A minibinder against a DUF4364 domain-containing protein

The surface that the binder covered on its target, a DUF4364 domain-containing protein from Bacillota, was mostly helical, with methionine, leucine and aromatic side chains lying beside several acidic ones. All complexes described here were modelled, and their binding outcomes were predicted rather than measured.

Target sequence: MEQNQLTLYKLMILYLIGKVDFPLSNSQVSEFIIEKGYTNYFNVQRAFHELEEEEMLRIKTIRNMSHYSLTEEGKEAIDMFEYQIPNSIKEDIDQFLDEKEYELRKETDLEADFFPAKRDEYTVHLSIKEKDSLLLELNLNVVSREQAVHICDHWNQMHSEIYSTLIQKLLFDDPQS

Starting minibinder, 71 residues: GARAEIAAFTPEERDLAFRFTKAFLKLYPLPPNVDQLGTLEELLAHVDVEEVAANFRQYRKAKGIKLAAEQ

Predicted complex (target, then binder):
């Protein structure tokens, strides 16, 4: 692979990640680049690896997947080298984000995981974020791994109703008591 | 040339060029550990100076950055 092509893929990754204010997963970025036909999976992963080695990406593990945001060095690099990205590629990225940002954010704003606690007990950690604000964080004690897995699997579907129920019960007065 | 242009940089312009050249070396990875290089001249020893100068001019044009010598 030509070094100039690898550098372009690095800049595309930095540009895409820098356009949002929440972490993006490797698959979210990679699938866009591959679907548009710019390059293949191996070249994208090599670009990611080199950006990590140069400390241009900050990594956070969410639901057992790496998610990325820019370090200050990464922000400076894309600021300095954005001009090297062809306008047609920037337009493709901008359009992708115009169409998909809400869905991508939703995938990132929710957290569900579990950890062993005591013998035969698990702590389930659930959260909802909205932009920079933590809306809800729960720790639940359960008595089997199966219960923990079930709760984590349903969090994505149930979080809005759960949050709404808590707000209704705790913030507003019950008209019938 | 590029060397004469660089020689005319103010200290602030040298710092900008240093940070630009460091990012250039990281994005186009070359053999040395760039984090151990502390001056613009040390970084320039590892690049084609005309190429970096051309890229730095393009960057400055894109950002509207004017050099003291250009005012």
């Amino acid at each position: 692979m030509e070094q100039n092509q690898l550098t372009l893929y690095k800049l595309m990754i930095l540009y895409l990640i820098g356009k949002v204010d929440f972490p993006l997963s490797n698959s979210q970025v990679s699938e866009f680049i591959i679907e548009k036909g710019y390059t293949n999976y191996f070249n994208v992963q090599r670009a990611f690896h080199e950006l990590e080695e140069e400390e241009m990406l900050r990594i956070k593990t969410i639901r057992n997947m790496s998610h990325y945001s820019l370090t200050e060095e990464g922000k400076e690099a894309i600021d300095m080298f954005e001009y090297q990205i062809p306008n047609s590629i920037k337009e493709d990225i901008d359009q992708f984000l115009d169409e998909k940002e809400y869905e991508l954010r939703k995938e990132t704003d929710l957290e569900a995981d579990f950890f062993p606690a005591k013998r035969d007990e698990y702590t389930v950690h659930l959260s909802i974020k909205e932009k920079d604000s933590l809306l809800l964080e729960l720790n639940l004690n359960v008595v089997s791994r199966e219960q923990a897995v079930h709760i984590c699997d349903h969090w994505n579907q149930m979080h809005s109703e759960i949050y709404s129920t808590l707000i209704q019960k705790l913030l507003f007065d019950d008209p019938q008591s | 040339g590029a060397r004469a242009e660089i020689a005319a940089f103010t200290p602030e312009e040298r710092d900008l060029a240093f940070r630009f050249t460091k990012a250039f070396l990281k994005l186009y990875p070359l053999p040395p550990n760039v984090d151990q290089l502390g001056t613009l001249e040390e970084l320039l020893a590892h690049v084609d100076v005309e190429e970096v100068a051309a890229n730095f001019r393009q960057y400055r044009k894109a950002k509207g950055i004017k050099l003291a010598a250009e005012q």

At the start, the binder's second helix lay against target residues including Leu11, Met56, Met80 and Phe81, while its fourth helix met the target between Asp79 and Gln84. Each variant was made from the best design so far, called the template.

The first variant combined F20L and K63P. Binder Phe20 had rested on target Met80 and Phe81, and binder Lys63 had formed a salt bridge with target Asp79. What the pair did to predicted binding was weaken it. No reliable pose emerged. Leucine offers less surface than phenylalanine, and proline both removes the charge and strains a helix, so either edit could have been responsible.

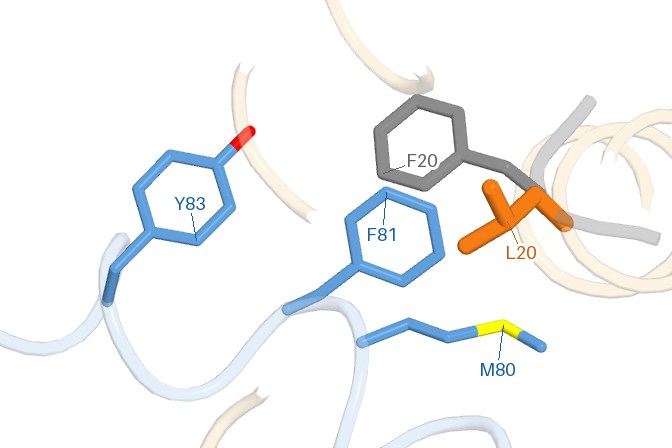
The F20L edit beside target Met80, Phe81 and Tyr83, with the old side chain gray, the new one orange and target residues blue. Only one of the repeated predictions is pictured each time, with dashes for its possible hydrogen bonds; only those that persist from model to model count as bonds in the text.

F20W and L27Y enlarged two binder residues that touched target Phe81. Leu27 had also met target Lys10, Leu11 and Met56, with its backbone hydrogen-bonded to Thr7 and Lys10. The bottom line was poorer predicted binding. The binder could not be placed with confidence; one or both larger rings may have exceeded the available room.

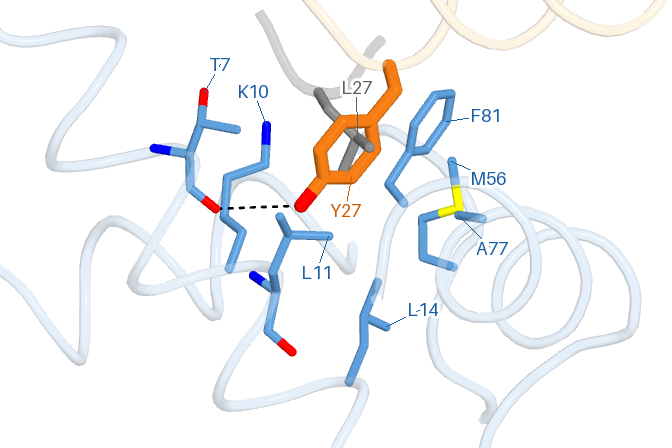
L27Y among target Thr7, Lys10, Leu11, Leu14, Met56, Ala77 and Phe81.

L16M and Q58Y changed binder Leu16, which grazed target Met80, and binder Gln58, which leaned on target Tyr83. If these edits were made, binding would be expected to suffer. The modelled arrangement was uncertain, leaving no contacts to explain the loss.

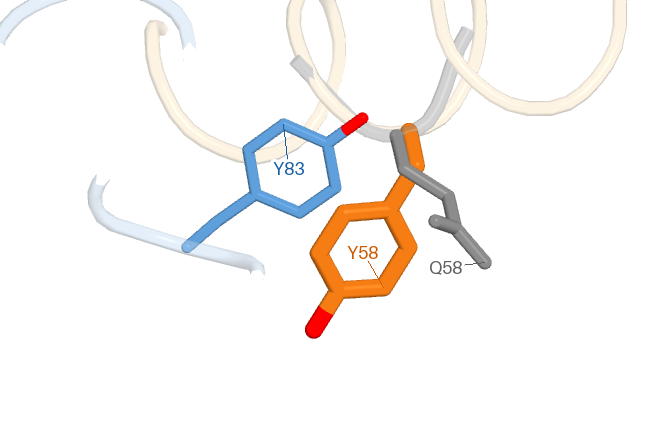
Q58Y beside target Tyr83.

Q58K and Y59F altered neighbours on the binder's fourth helix. Both had touched target Tyr83, and Tyr59 also lay against target Met80. With these edits in place, the binder was predicted to bind about as well as before, and the template was kept. Both new side chains retained those partners, although binder Leu27 lost its packing against target Lys10. The hydroxyl of Tyr59 therefore seemed dispensable in this setting.

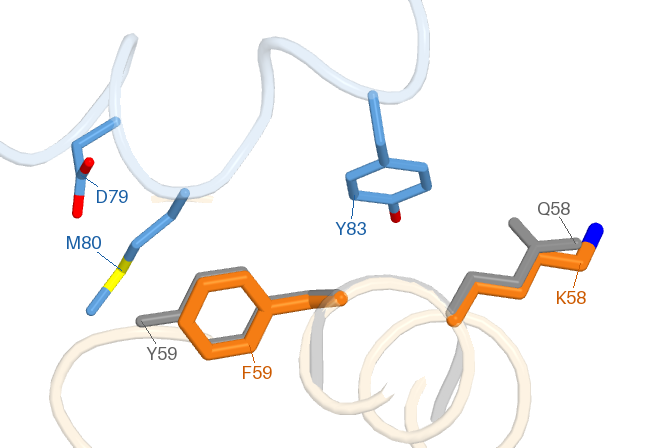
Y59F and Q58K with target Asp79, Met80 and Tyr83.

R19E and K26I replaced two basic binder residues. Arg19 had formed a salt bridge with target Glu76, and Lys26 another with target Glu73 while lying along Glu54 and Met56. Their effect on predicted binding was to weaken it greatly. No dependable pose was found. The likely cause was electrostatic, since neither salt bridge could survive and Glu19 would bring negative charge toward an acidic patch.

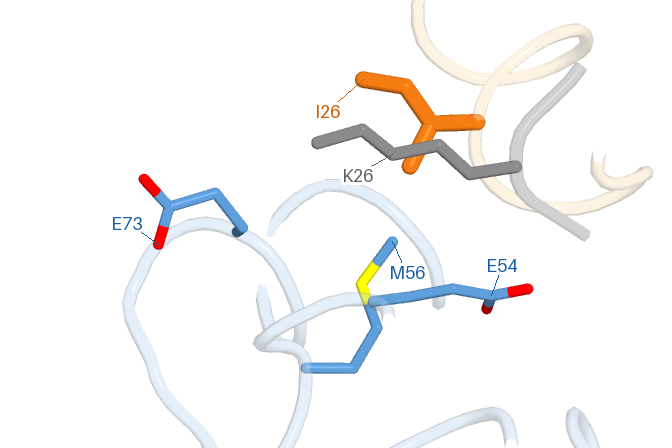
K26I near target Glu54, Met56 and Glu73.

R19Q and Q58E neutralized the binder's partner for target Glu76 and put an acid where glutamine had touched target Tyr83. The net result was poorer computed binding. The geometry was unresolved, but both edits made the binder more negative, which probably suited this acidic surface badly.

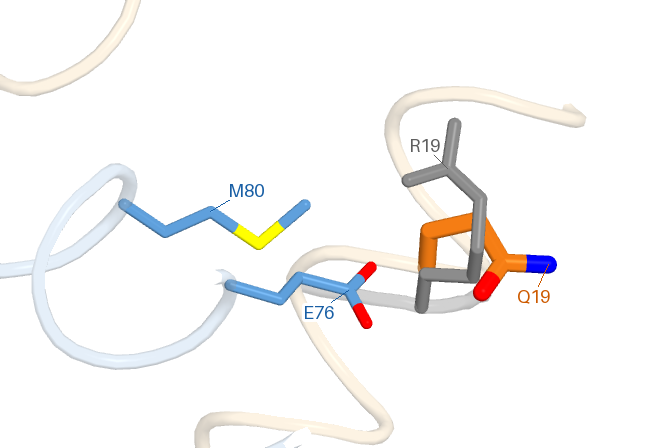
R19Q with target Glu76 and Met80.

R19F and K63P exchanged the binder residues that paired with target Glu76 and Asp79. Had these edits been made, the model predicted, binding would have been severely impaired. No trustworthy placement was obtained. Removing a salt bridge from each contacting helix, with a proline added to one, may have loosened both together.

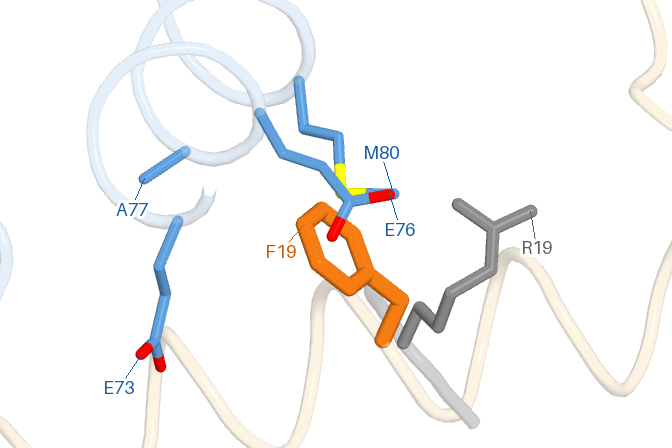
R19F, laid onto the earlier design's pose, with target Glu73, Glu76, Ala77 and Met80.

A23L and N55L introduced two leucines. Binder Ala23 had sat against target Ala77 and Phe81, while binder Asn55 had hydrogen-bonded to target Tyr83 and Gln84. So edited, the binder was expected to bind better, and it became the template, carrying both leucines forward. Leu23 reached across target Glu73, Glu76 and Ala77, whereas Leu55 only brushed Gln84. Binder Gln58 gained a hydrogen bond to target Gln84, and binder Ala62 settled on target Tyr83. Binder Arg19, Leu27 and Tyr28 lost packing against target Glu76, Lys10 and Asn4, respectively. Broader coverage by Leu23 or a reseating of the fourth helix may have outweighed the losses, but neither edit was tested alone.

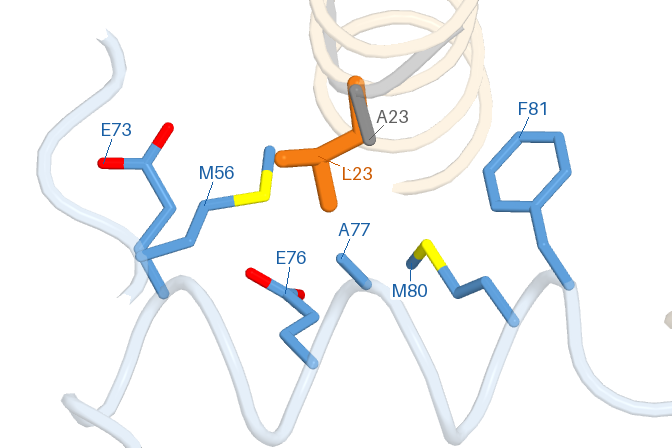
A23L among target Met56, Glu73, Glu76, Ala77, Met80 and Phe81.

L27N and P29R changed binder Leu27, which nestled among target Leu11, Met56 and Phe81, and the binder's loop residue Pro29, which touched target Gln3. What this did to modelled binding was weaken it. The binder adopted a different pose, with Asn27 scarcely reaching target Asn4 and Arg29 finding no lasting partner. A polar amide was probably a poor substitute for leucine in that nonpolar site.

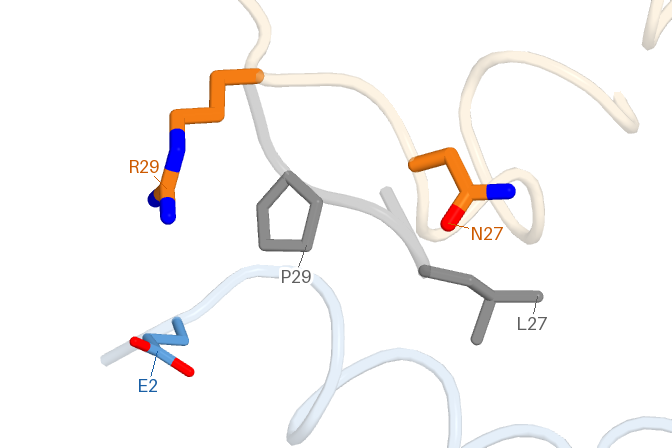
L27N and P29R near target Glu2, with the old binder laid onto the new pose.

F24Y and L55H added a hydroxyl to binder Phe24, which met target Phe81, and replaced the binder leucine that skimmed target Gln84. The upshot was poorer predicted binding. Tyr24 stayed on Phe81, and His55 hydrogen-bonded to target Tyr83 and Gln84. Binder Tyr28 also bonded to Gln84, but the template's links from Gln58 to target Gln84 and from Ala62 to target Tyr83 disappeared. The new hydrogen bonds, which must compete with water, may have been worth less than the arrangement they displaced.

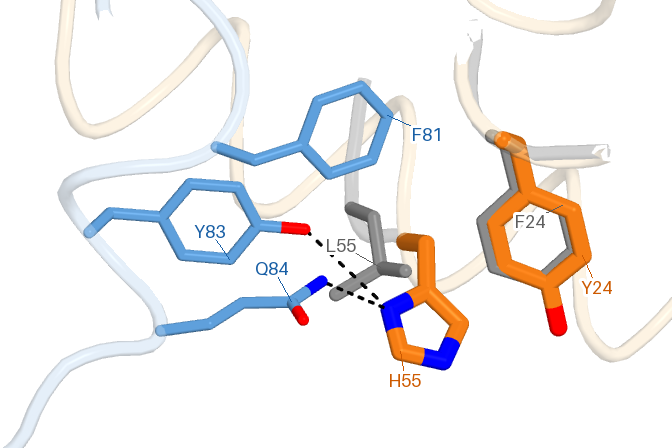
L55H and F24Y with target Phe81, Tyr83 and Gln84.

R19Q and L27A removed the binder's charge opposite target Glu76 and shortened its leucine against target Leu11, Met56 and Phe81. If both were made, the expected binding would be much weaker. No convincing complex resulted. Alanine probably left the nonpolar site underfilled, compounding the loss of the salt bridge.

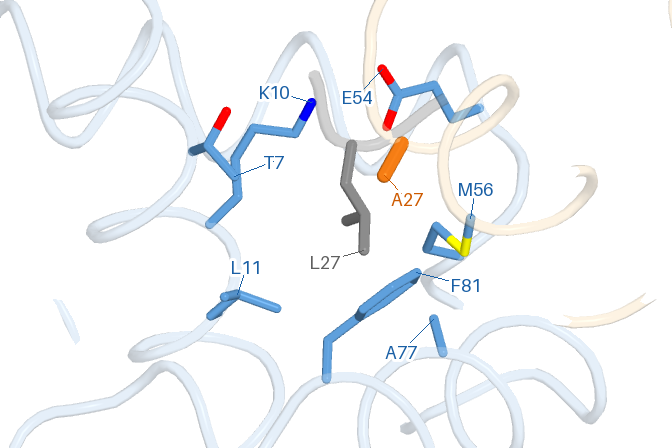
L27A amid target Thr7, Lys10, Leu11, Glu54, Met56, Ala77 and Phe81.

Y59R and K63R put arginines in place of binder Tyr59, which lay on target Met80, and binder Lys63, which paired with target Asp79. With both edits present, the binder was predicted to bind worse. Both arginines formed salt bridges with Asp79, and Arg59 also touched target Met80 and Tyr83. Binder Leu16 and Leu23 gained packing, but binder Leu27 left target Leu11 and binder Gln58 lost its bond to target Gln84. An aromatic ring at position 59 may have seated the binder better than an extra charge did.

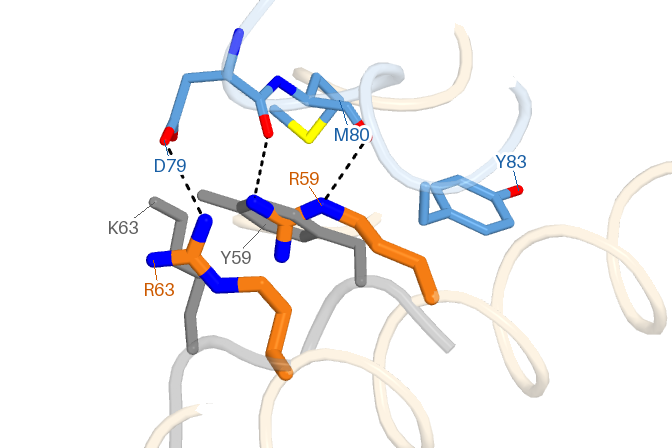
Y59R and K63R beside target Asp79, Met80 and Tyr83.

Y59K and K63I replaced the same binder partners of target Met80 and Asp79. Their predicted effect was to weaken binding. Lys59 hydrogen-bonded to the backbone of both target residues and lay against Met80 and Tyr83, while Ile63 made no persistent contact. The gains and losses elsewhere in the preceding variant recurred, and binder Phe24 also parted from target Phe81. This again suggested a role for the ring at position 59, though the missing salt bridge could have contributed.

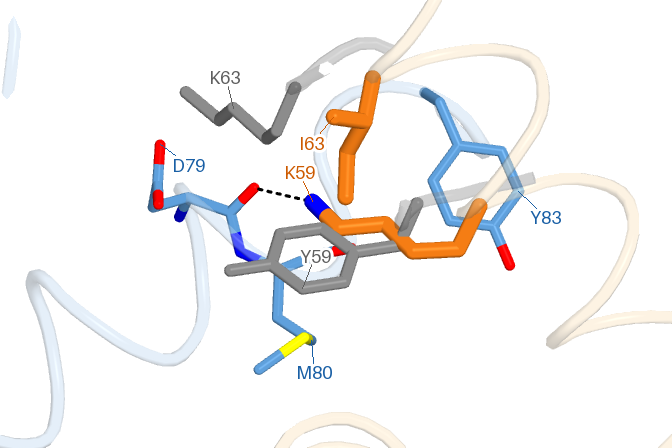
Y59K and K63I beside target Asp79, Met80 and Tyr83.

R19L and Q58L substituted leucines for binder Arg19, paired with target Glu76, and binder Gln58, hydrogen-bonded to target Gln84. On balance, computed binding was poorer. Leu19 found target Met80, and Leu58 made only glancing contact with Gln84. The new nonpolar contact apparently did not repay the polar interactions given up.

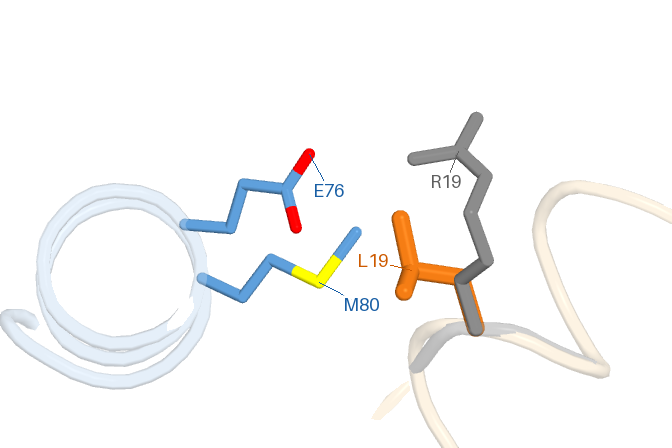
R19L with target Glu76 and Met80.

L16M and Y59P changed two binder residues near target Met80, which Leu16 had touched lightly and Tyr59 more fully. Were these edits made, binding would be expected to suffer greatly. The binder's position was left in doubt. Proline was the likelier cause, since it removes the ring and lacks the amide hydrogen that a helix uses, but its effect was not isolated.

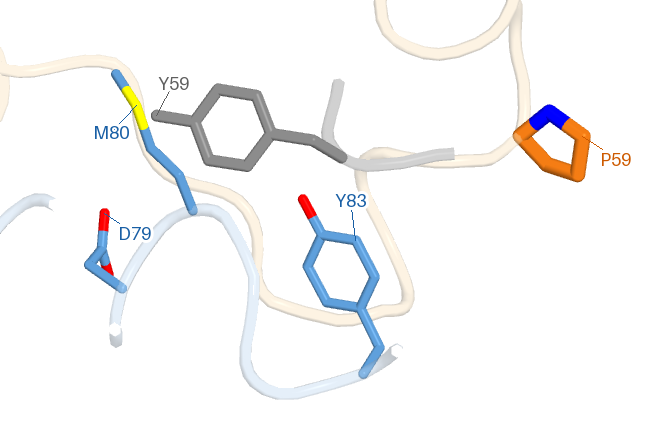
Y59P, laid onto the earlier design's pose, with target Asp79, Met80 and Tyr83.

F24Y and K63F modified the binder's ring against target Phe81 and replaced its lysine opposite target Asp79. Carrying both, the binder was expected to bind far worse. There was no reliable pose to inspect. Phenylalanine cannot pair with a carboxylate, and every variant that removed the positive charge at position 63 fared poorly, though always alongside another edit.

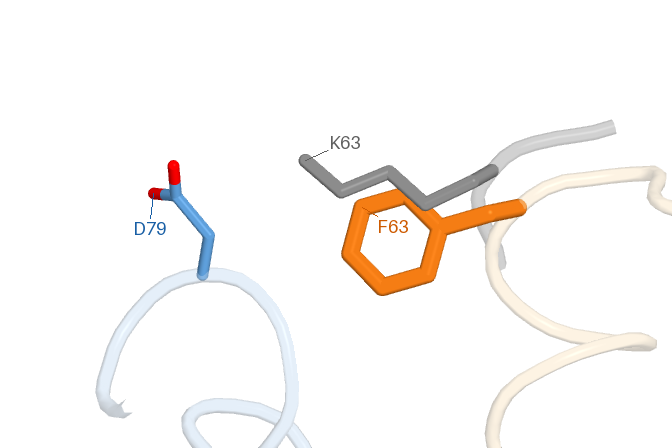
K63F beside target Asp79.

F20M and L23Q altered binder Phe20, on target Met80 and Phe81, and binder Leu23, across target Glu73, Glu76 and Ala77. What they did to predicted binding was weaken it sharply. The complex could not be modelled with confidence. Trading a rigid ring for a flexible chain, and a leucine for an amide, probably eroded the second helix's nonpolar face.

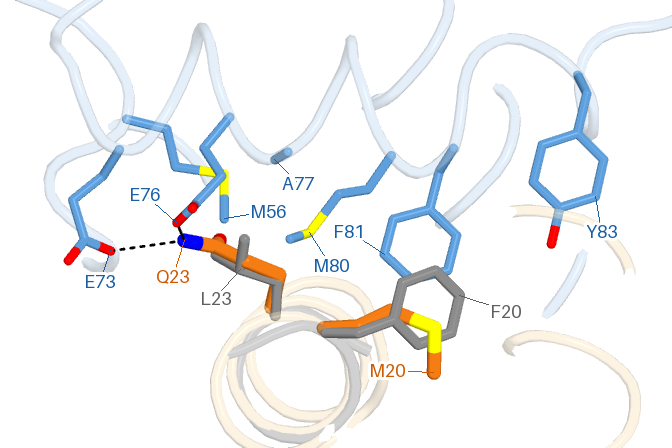
L23Q and F20M with target Met56, Glu73, Glu76, Ala77, Met80, Phe81 and Tyr83.

F24Y and P29H changed binder Phe24, against target Phe81, and binder Pro29, against target Gln3. The bottom line was greatly improved predicted binding, and both edits entered the template. Tyr24 remained on Phe81, His29 reached target Glu50, and binder Tyr28 gained contact with Gln3. Replacing proline may have freed the loop to fit the target more closely. Because F24Y had also appeared in two unfavorable variants, the gain plausibly depended on His29 or on the combination, but neither edit was tried singly.

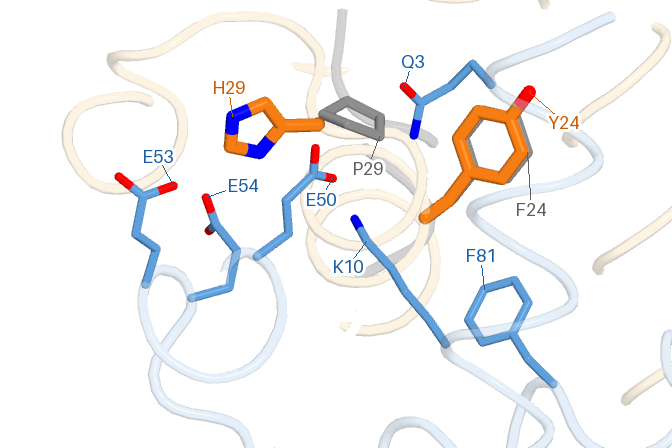
P29H and F24Y with target Gln3, Lys10, Glu50, Glu53, Glu54 and Phe81.

This variant was the best overall. It carried A23L, F24Y, P29H and N55L, had a confidently modelled interface, and was predicted to bind far better than the starting design.

Final sequence: GARAEIAAFTPEERDLAFRFTKLYLKLYHLPPNVDQLGTLEELLAHVDVEEVAALFRQYRKAKGIKLAAEQ

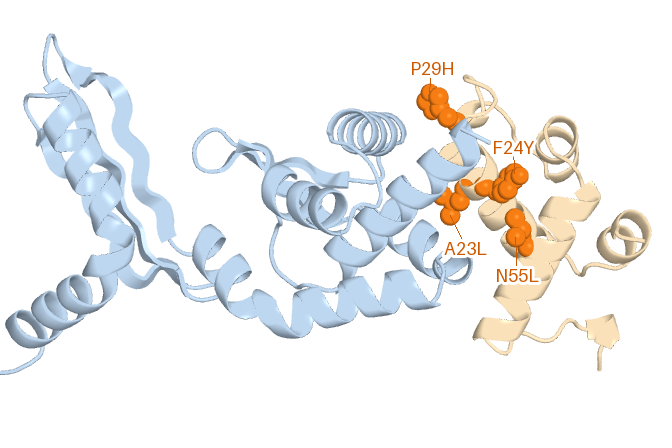
The whole final complex, with the target pale blue, the binder pale orange and side chains that differ from the start as orange spheres.

The predictions favored a binder whose second helix presented a closely fitted, largely nonpolar face: Phe20 on target Met80 and Phe81, Leu23 across target Ala77 and the nearby glutamates, an aromatic ring at position 24 on Phe81, and Leu27 among target Leu11, Met56 and Phe81. Around that face they favored positive charges at binder positions 19, 26 and 63, opposite target Glu76, Glu73 and Asp79, respectively. In the preferred arrangement, binder Tyr28 met target Gln3 and Thr7, and binder His29 met target Glu50. The fourth helix supplied Gln58 as a hydrogen-bonding partner for target Gln84, an aromatic ring at position 59 for target Met80, and Ala62 against target Tyr83.

Because edits always came in pairs, these preferences remained inferences. The predictions went against variants that removed or reversed the flanking positive charges, put proline into the fourth helix, resized the residues at binder positions 20 and 27, or placed polar amides at 23 and 27. Extra hydrogen bonds and salt bridges brought no predicted benefit in the variants where they came at the expense of the bond between binder Gln58 and target Gln84.